The target is a MoaB/Mog domain-containing protein from a marine sediment metagenome: MKAEIISIGSEILRGQISDTNSNFIVKKLVELSIDVEHISAVSDNPESLLSTLKQALQRSDLIITTGGLGPTEDDITYQTITRALNLKLIKYPEAEKNLKRILKKINKRIFPSNLKQVYLPEGAKIIINQYGTAPAMILEKDNKIICSFPGVPPEI

The starting design is an 82-residue minibinder: QLSEEERQKLLLAAMFAAVIWVFEFFPEAAADDDGDGGMSEEEMREVVRVVASMVGDEDEDIEEEVESFFEEYRRLLRRRRR

The two are predicted to dock like this:
Amino acid sequence: MKAEIISIGSEILRGQISDTNSNFIVKKLVELSIDVEHISAVSDNPESLLSTLKQALQRSDLIITTGGLGPTEDDITYQTITRALNLKLIKYPEAEKNLKRILKKINKRIFPSNLKQVYLPEGAKIIINQYGTAPAMILEKDNKIICSFPGVPPEI
Amino acid sequence: QLSEEERQKLLLAAMFAAVIWVFEFFPEAAADDDGDGGMSEEEMREVVRVVASMVGDEDEDIEEEVESFFEEYRRLLRRRRR
């Protein structure tokens, strides 16, 4: 079984999984007989990300993405995953509830761009992050496992 | 193409990646929110619950898996500090 890690966005050089902190994940993957054969960094370019995702889907069983989950137009990760897998983005009520809670706690107004962060690929299991507005996800599709995590620093 | 055993291994790998992502991206600056012990414990338990539900476990088995994983993970963290 093969795994691939894709770091996405303008924080590529600073938000990617570093060698010093990847030891746990690599150790666990090896214990599970899963090889990390590819680690890629991709800009916020839709066609570059789509091409990289399609290559990963052809060659890997587990795809891990980091970044591109914020509220801006350059945050394209979930949109591009749905394009690659022919899925729809759907609103998750638990994500909306958490977004409102975080923004209220920091005394910020909810803007329309924040609401895009509560739309994730259909069929995903979402993971709520109490410190960030962007939910992570684990998605099973076409005998693949796709995981997406926010970049660093937390995307608010 | 994937056996059920292989699928479960990939889901466990996804769980570990999520847990490690949490630790890597919430350094010392995530101290003392109004939570009861930082991001760590409750958010990690939620990740484990999500993965266990994807495996198709019963609710009782899910909580048992959550506790078992958390105990193992705490052991790994203590070794890492070495």

The site is a hydrophobic surface that includes target Ile25, Ile127, Ile138 and Phe149, bordered by charged residues such as Lys28, Lys125 and Glu140. The binder lays its first helix across it, with the second and third helices contributing at the edges. All structures and outcomes here are computed predictions, not laboratory measurements.

Each variant is built on the best design so far, called the reference. Edited residues always belong to the binder, and the residues they touch belong to the target.

## Variant 1

Phe16, in the first helix, touches target Lys28 and Leu32. In the following loop, Phe26 rests on target Asn129 and Tyr131, while Ala29 has no regular partner. If we introduce Phe16 to Trp, Phe26 to Asn and Ala29 to Asn, does binding go down?

Result: No, predicted binding goes up, and this becomes the reference. Trp16 keeps the Lys28 contact, while the asparagines only graze the target. The contacts do not explain the gain, and no single edit can take the credit.

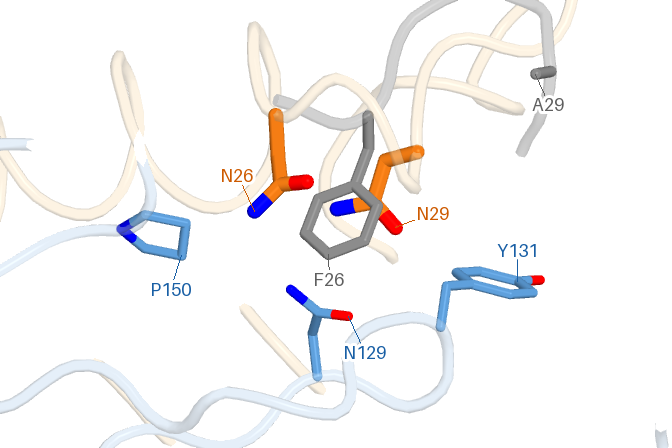
Phe26 to Asn and Ala29 to Asn near target Asn129, Tyr131 and Pro150, with old side chains gray, new ones orange and target residues blue. The close-ups each come from a single predicted structure, whose polar contacts are dashed; some don't hold up in repeat predictions, and the text doesn't count them.

## Variant 2

Gln1, at the binder's tip, brushes target Asn143. How does Gln1 to Glu look for binding?

Result: Unremarkable, with predicted binding about unchanged, so the reference stays. Glu1 finds no lasting partner, suggesting that this terminus contributes little.

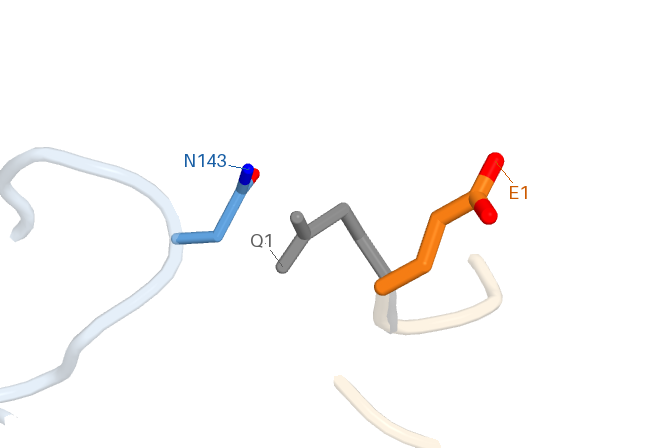
Gln1 to Glu beside target Asn143.

## Variant 3

In the first helix, Arg7 forms a salt bridge with target Glu140 and Ala18 meets Phe149. In the second, Glu43 hydrogen-bonds to the backbone of target Gln130. Given Arg7 to His, Ala18 to Tyr and Glu43 to Trp, would the binder hold on more firmly?

Result: No, less firmly in the prediction. Both new large rings reach target Ile127, but His7 trades the salt bridge for a hydrogen bond, and the Gln130 bond disappears. The extra packing may not repay those polar losses.

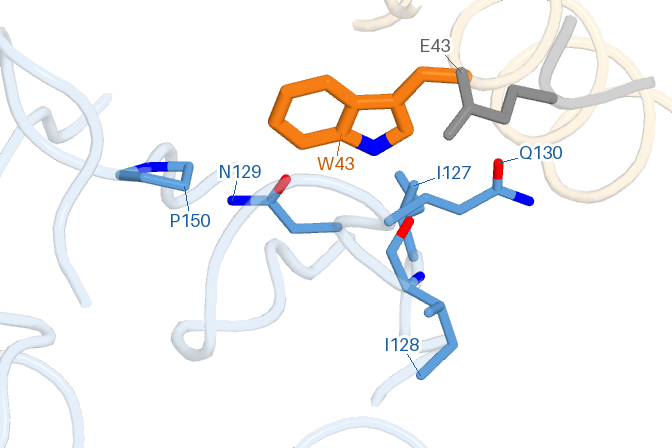
Glu43 to Trp with target Ile127, Asn129, Gln130 and Pro150.

## Variant 4

Arg80, late in the third helix, lies against target Phe24. If we change Arg80 to Val, do we lose affinity?

Result: No, predicted affinity is roughly kept, and the reference stands. Valine scarcely reaches Phe24, so this contact seems dispensable.

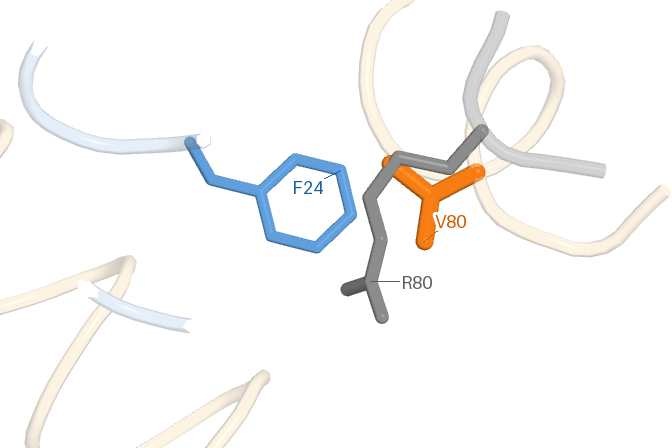
Arg80 to Val beside target Phe24.

## Variant 5

Met54, in the second helix, sits against target Lys125 and Ile138. Were the binder to carry Met54 to Trp, how would it fare?

Result: Likely worse than the reference. Tryptophan adds target Ile126 and Ile127, but binder Val50 loses target Lys125 and binder Glu43 loses its backbone hydrogen bond. The bulky ring may unsettle the helix's fit.

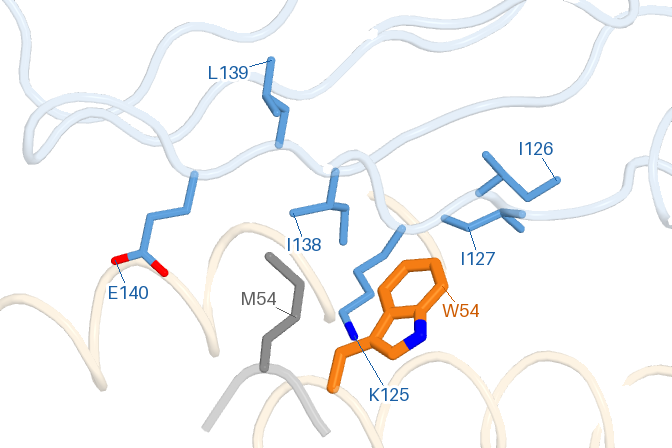
Met54 to Trp among target Lys125, Ile126, Ile127 and Ile138.

## Variant 6

Trp21, in the first helix, contacts target Asn21, Ile25, Thr66 and Phe149 and hydrogen-bonds to the Pro150 backbone. Lys9 touches target Met1, and Val50 touches target Lys125. If we introduce Lys9 to Met, Trp21 to Asn and Val50 to Trp, does binding go down?

Result: Yes, it is predicted to drop. Met9 and Trp50 add contacts, but the binder's new Asn21 retains only Phe149. Losing the large ring is a plausible cause, though it is not tested alone.

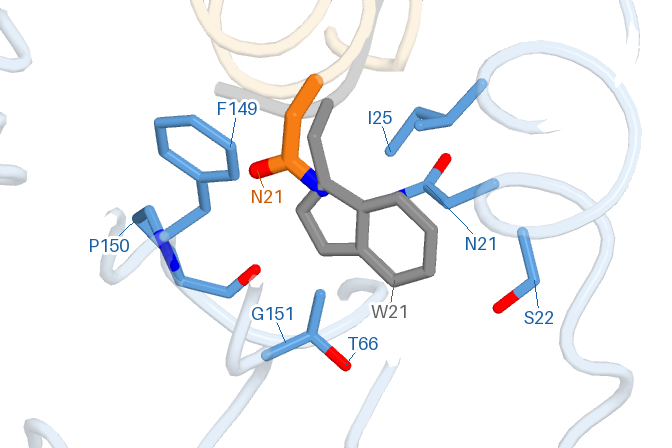
Trp21 to Asn among target Ile25, Thr66, Phe149 and Pro150.

## Variant 7

Leu2, ahead of the first helix, leans on target Asp61. How does Leu2 to Ile look for binding?

Result: Unremarkable, with modelled binding much the same, so the edit is not kept. Isoleucine skims target Asp61 and Asn143, and the looser contact apparently costs little.

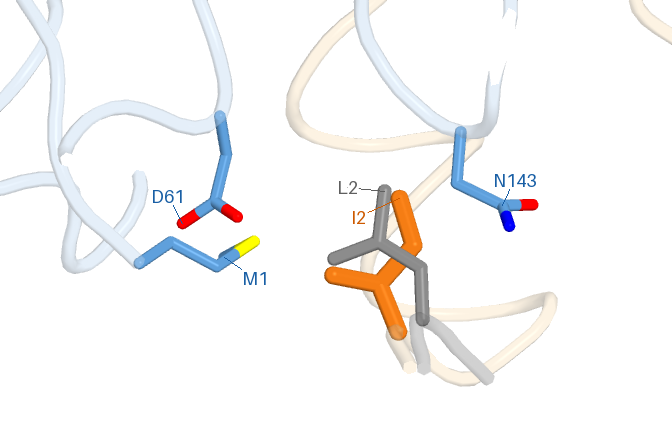
Leu2 to Ile near target Met1, Asp61 and Asn143.

## Variant 8

The reference still has Leu2 against target Asp61. Given Leu2 to Glu, would the binder hold on more firmly?

Result: No, it is expected to hold about as firmly, and the reference stays. Glu2 makes no stable contact, which again suggests a tolerant N-terminus.

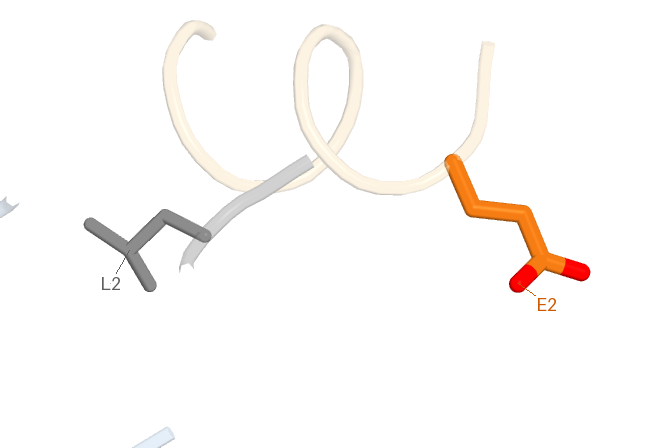
Leu2 to Glu, with no target residue close enough to draw.

## Variant 9

Leu76, in the third helix, has no consistent target contact in the reference. If we change Leu76 to Asp, do we lose affinity?

Result: No, we gain predicted affinity, and the edit is carried forward. Asp76 forms a salt bridge with target Lys28, replacing the one from binder Glu72. This pairing probably outweighs any repulsion from nearby target Glu31.

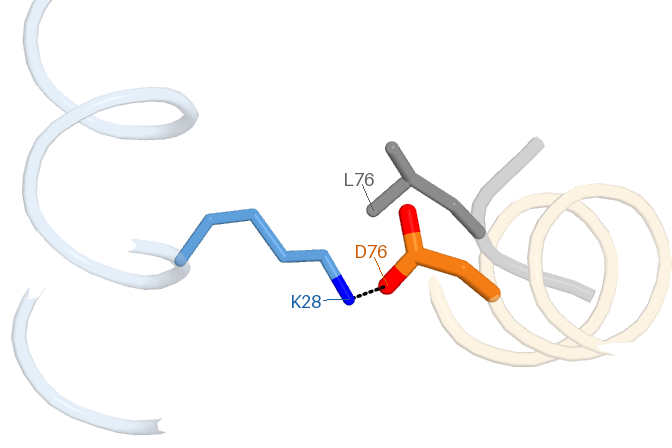
Leu76 to Asp beside target Lys28.

## Variant 10

Leu10, in the first helix, nestles among target Met1, Ile34, Asp61 and Ile145. Loop residue Glu28 touches target Tyr131, and Val47 in the second helix touches Ile127. Were the binder to carry Leu10 to Arg, Glu28 to Gln and Val47 to Phe, how would it fare?

Result: Likely far worse than the reference. The binder cannot be placed reliably, so there are no new contacts to read. A charge in Leu10's largely hydrophobic surroundings is one suspect.

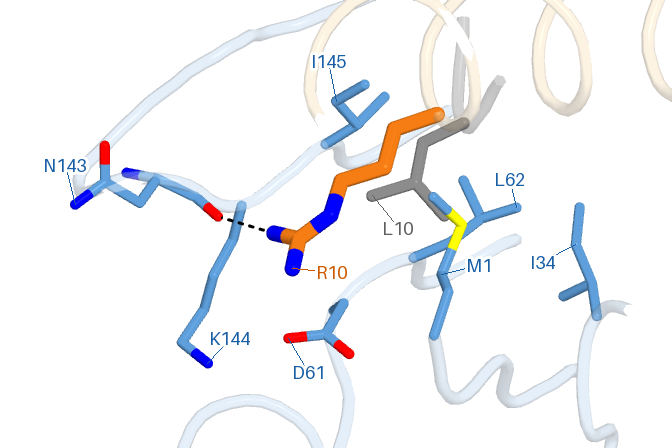
Leu10 to Arg with target Met1, Ile34, Asp61 and Ile145.

## Variant 11

Glu24, late in the first helix, has no persistent partner in the reference. If we introduce Glu24 to Leu, does binding go down?

Result: Yes, computed binding drops. Leucine reaches target Asn21 and Phe24, but binder Trp21 exchanges target Asn21, Ile25 and Thr66 for Asn129, Ala136 and Pro150. Displacing that ring may cost more than the leucine adds.

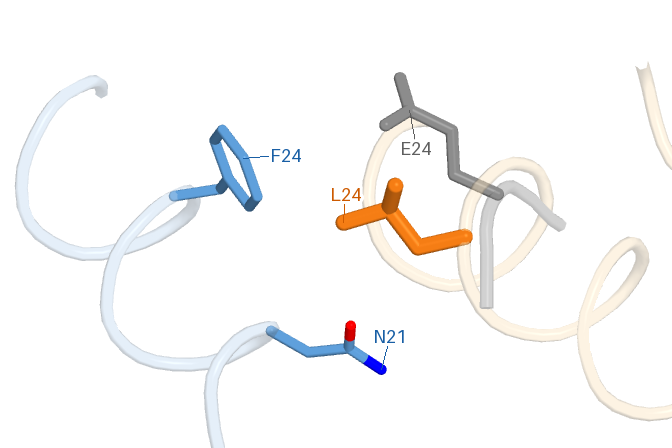
Glu24 to Leu beside target Asn21 and Phe24.

## Variant 12

Along the first helix, Arg7 pairs with target Glu140, Leu12 touches Leu32, and Trp21 bonds to the Pro150 backbone. Given Arg7 to Thr, Leu12 to Val and Trp21 to Tyr, would the binder hold on more firmly?

Result: No, less firmly as modelled. Val12 keeps its contact, and Tyr21 stays well packed while bonding to the backbone of target Ser22. Thr7 loses the salt bridge, a possible cause shared with variant 3, though neither variant isolates it.

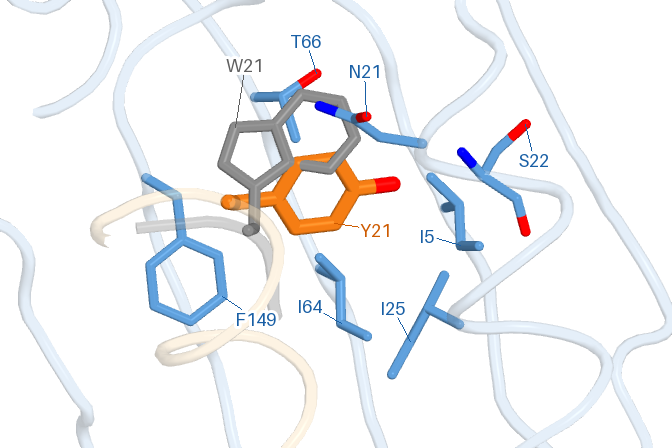
Trp21 to Tyr among target Ser22, Ile25, Ile64, Thr66 and Phe149.

## Variant 13

Phe25 ends the first helix against target Asn21 and Phe24. The backbone of loop residue Gly38 bonds to target Tyr131, and Glu43 bonds to Gln130. If we change Phe25 to His, Gly38 to Asp and Glu43 to Arg, do we lose affinity?

Result: No, predicted affinity is about level, and the reference stands. His25 hydrogen-bonds to target Asn21 and Gly151, and Arg43 to Gln130 and Tyr131, while Asp38 loses contact. Gains and losses may cancel.

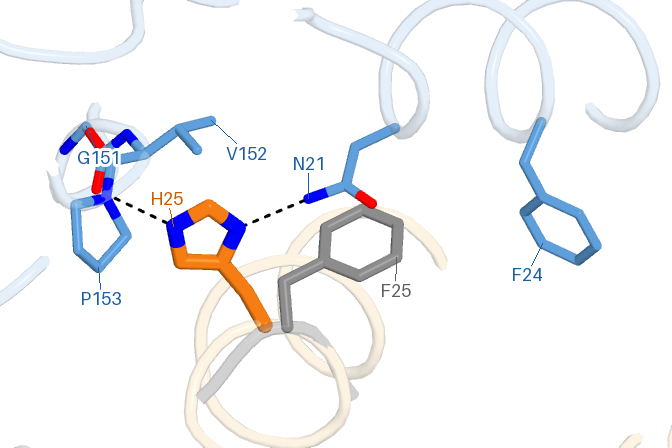
Phe25 to His near target Asn21, Phe24, Gly151, Val152 and Pro153.

## Variant 14

Met54 still spans target Lys125 and Ile138. If we change Met54 to Leu, does affinity suffer?

Result: Yes, predicted affinity falls. Leucine keeps Lys125 but misses Ile138. Since tryptophan also does worse, this spot seems to suit methionine's combination of reach and slenderness.

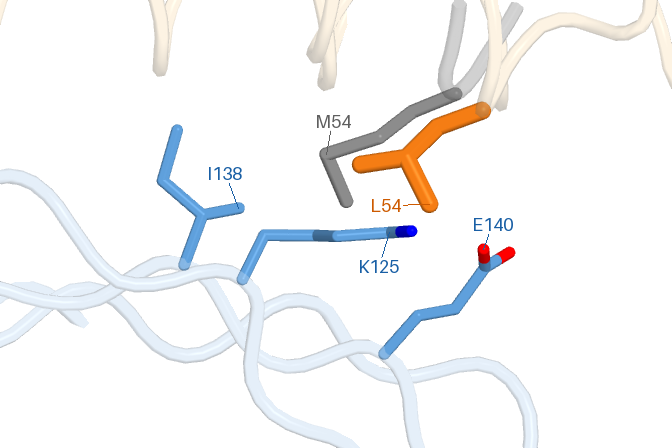
Met54 to Leu near target Lys125, Ile138 and Glu140.

## Variant 15

Val47, in the second helix, touches only target Ile127. Were the binder to carry Val47 to Phe alone, how would it fare?

Result: Likely better than the reference, which it replaces. The ring keeps Ile127 and reaches target Ile138, Cys147 and Phe149, probably filling hydrophobic space that valine leaves open. The binder also shifts, bringing its Ala13, Ala17 and Trp21 against target Leu29, Ile64 and Ile5, respectively.

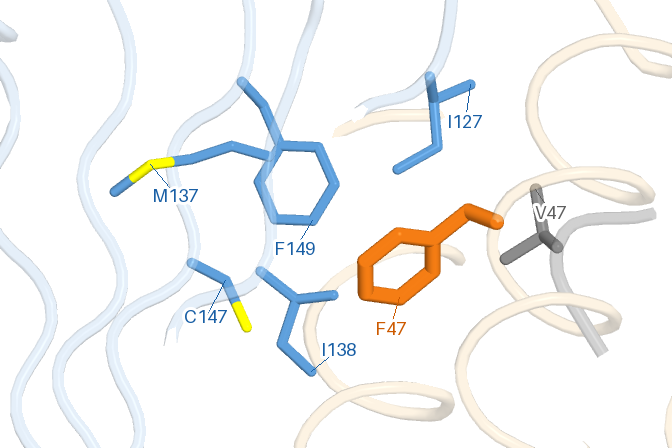
Val47 to Phe among target Ile127, Ile138, Cys147 and Phe149.

## Variant 16

Leu10 now rests on target Met1, Ile34 and Asp61. If we introduce Leu10 to Arg alone, does binding go down?

Result: Yes, predicted binding drops sharply. Arginine gains a salt bridge with Asp61 and a hydrogen bond to the target's Asn143 backbone, but loses Ile34. The binder moves, and its Glu6 and Lys9 leave target Met1. Polar bonds appear to be a poor substitute for leucine's fit.

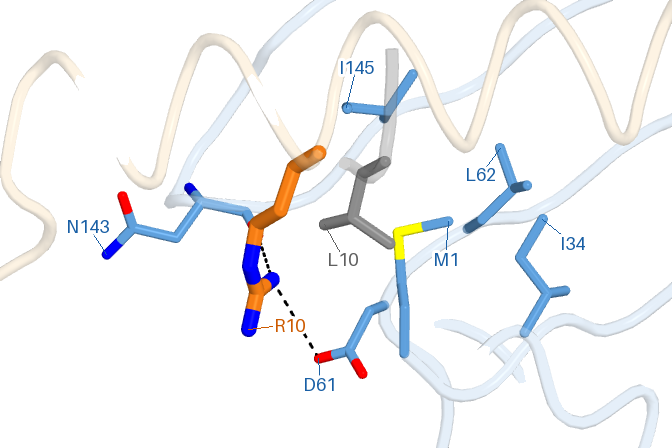
Leu10 to Arg among target Met1, Ile34, Asp61 and Asn143.

## Variant 17

Loop residue Glu28 has no lasting target contact in this reference. How does Glu28 to Gln look for binding?

Result: Very poor, as predicted binding deteriorates greatly. Gln28 has no partner either, yet the binder shifts, its Ala17 returning from target Ile64 to Phe149. Local contacts do not explain the loss.

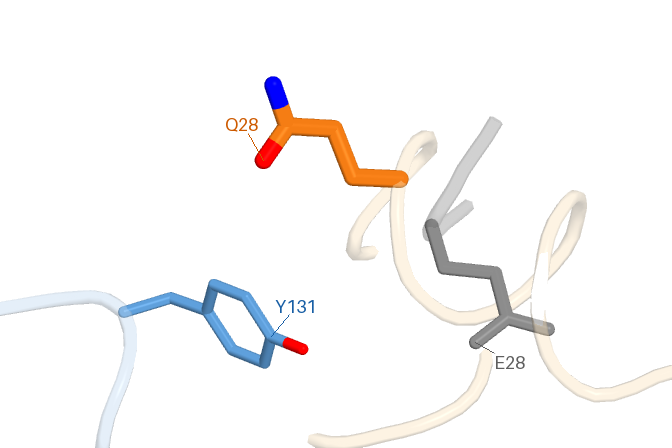
Glu28 to Gln with target Tyr131.

## Variant 18

Glu46, in the second helix, lies against target Ile127. Given Glu46 to Gln, would the binder hold on more firmly?

Result: No, it is predicted to hold far less firmly. Gln46 leaves Ile127, and binder Ala13, Ala17 and Trp21 lose the contacts gained in variant 15. That arrangement may be sensitive to small changes in charge.

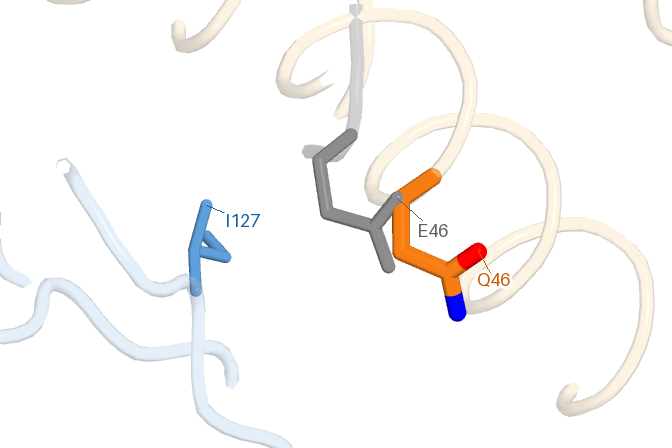
Glu46 to Gln beside target Ile127.

## Variant 19

In the first helix, Lys9 touches target Met1 and Ile20 meets Phe24, Ile25 and Lys28. Loop residue Ser40 grazes target Tyr131. If we change Lys9 to Met, Ile20 to Met and Ser40 to Leu, do we lose affinity?

Result: Yes, modelled affinity falls. Met9 adds target Leu32, Met20 keeps the same partners, and Leu40 brushes Gln130. The binder again slips away from target Leu29, Ile64 and Ile5, which may explain the decline, but no single edit can be blamed.

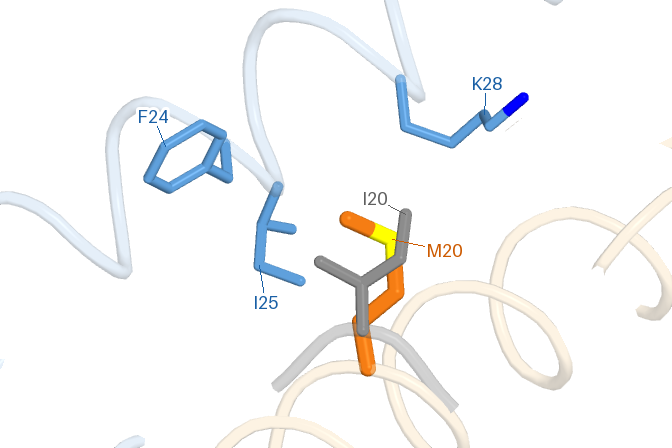
Ile20 to Met with target Phe24, Ile25 and Lys28.

## What this target wants

The best design is variant 15, predicted to bind far better than the start. It carries Phe16 to Trp, Phe26 to Asn, Ala29 to Asn, Val47 to Phe and Leu76 to Asp.

Its sequence is: QLSEEERQKLLLAAMWAAVIWVFEFNPENAADDDGDGGMSEEEMREFVRVVASMVGDEDEDIEEEVESFFEEYRRDLRRRRR

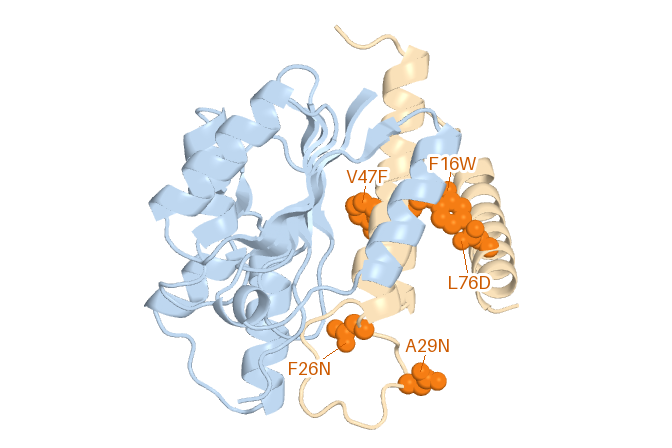
The final complex, with the target pale blue, the binder pale orange and the changed side chains as orange spheres.

The predictions favor a hydrophobic binder face built from the first two helices: leucine at 10, a large ring at 21, phenylalanine at 47 and flexible methionine at 54. Around it, they favor keeping Arg7 opposite target Glu140, although that evidence comes from combined edits. They also favor glutamate at binder positions 24, 28 and 46. Aspartate at 76 helps when introduced, though its bridge to target Lys28 passes back to binder Glu72 in the final complex. Binder positions 1, 2 and 80 tolerate the edits tried.

The predictions disfavor arginine at 10, leucine at 24, a bulkier or shorter side chain at 54, and glutamine in place of Glu28 or Glu46. They favor added bulk where it appears to fill open hydrophobic space, as at 47, while extra contacts alone often fail to improve the design.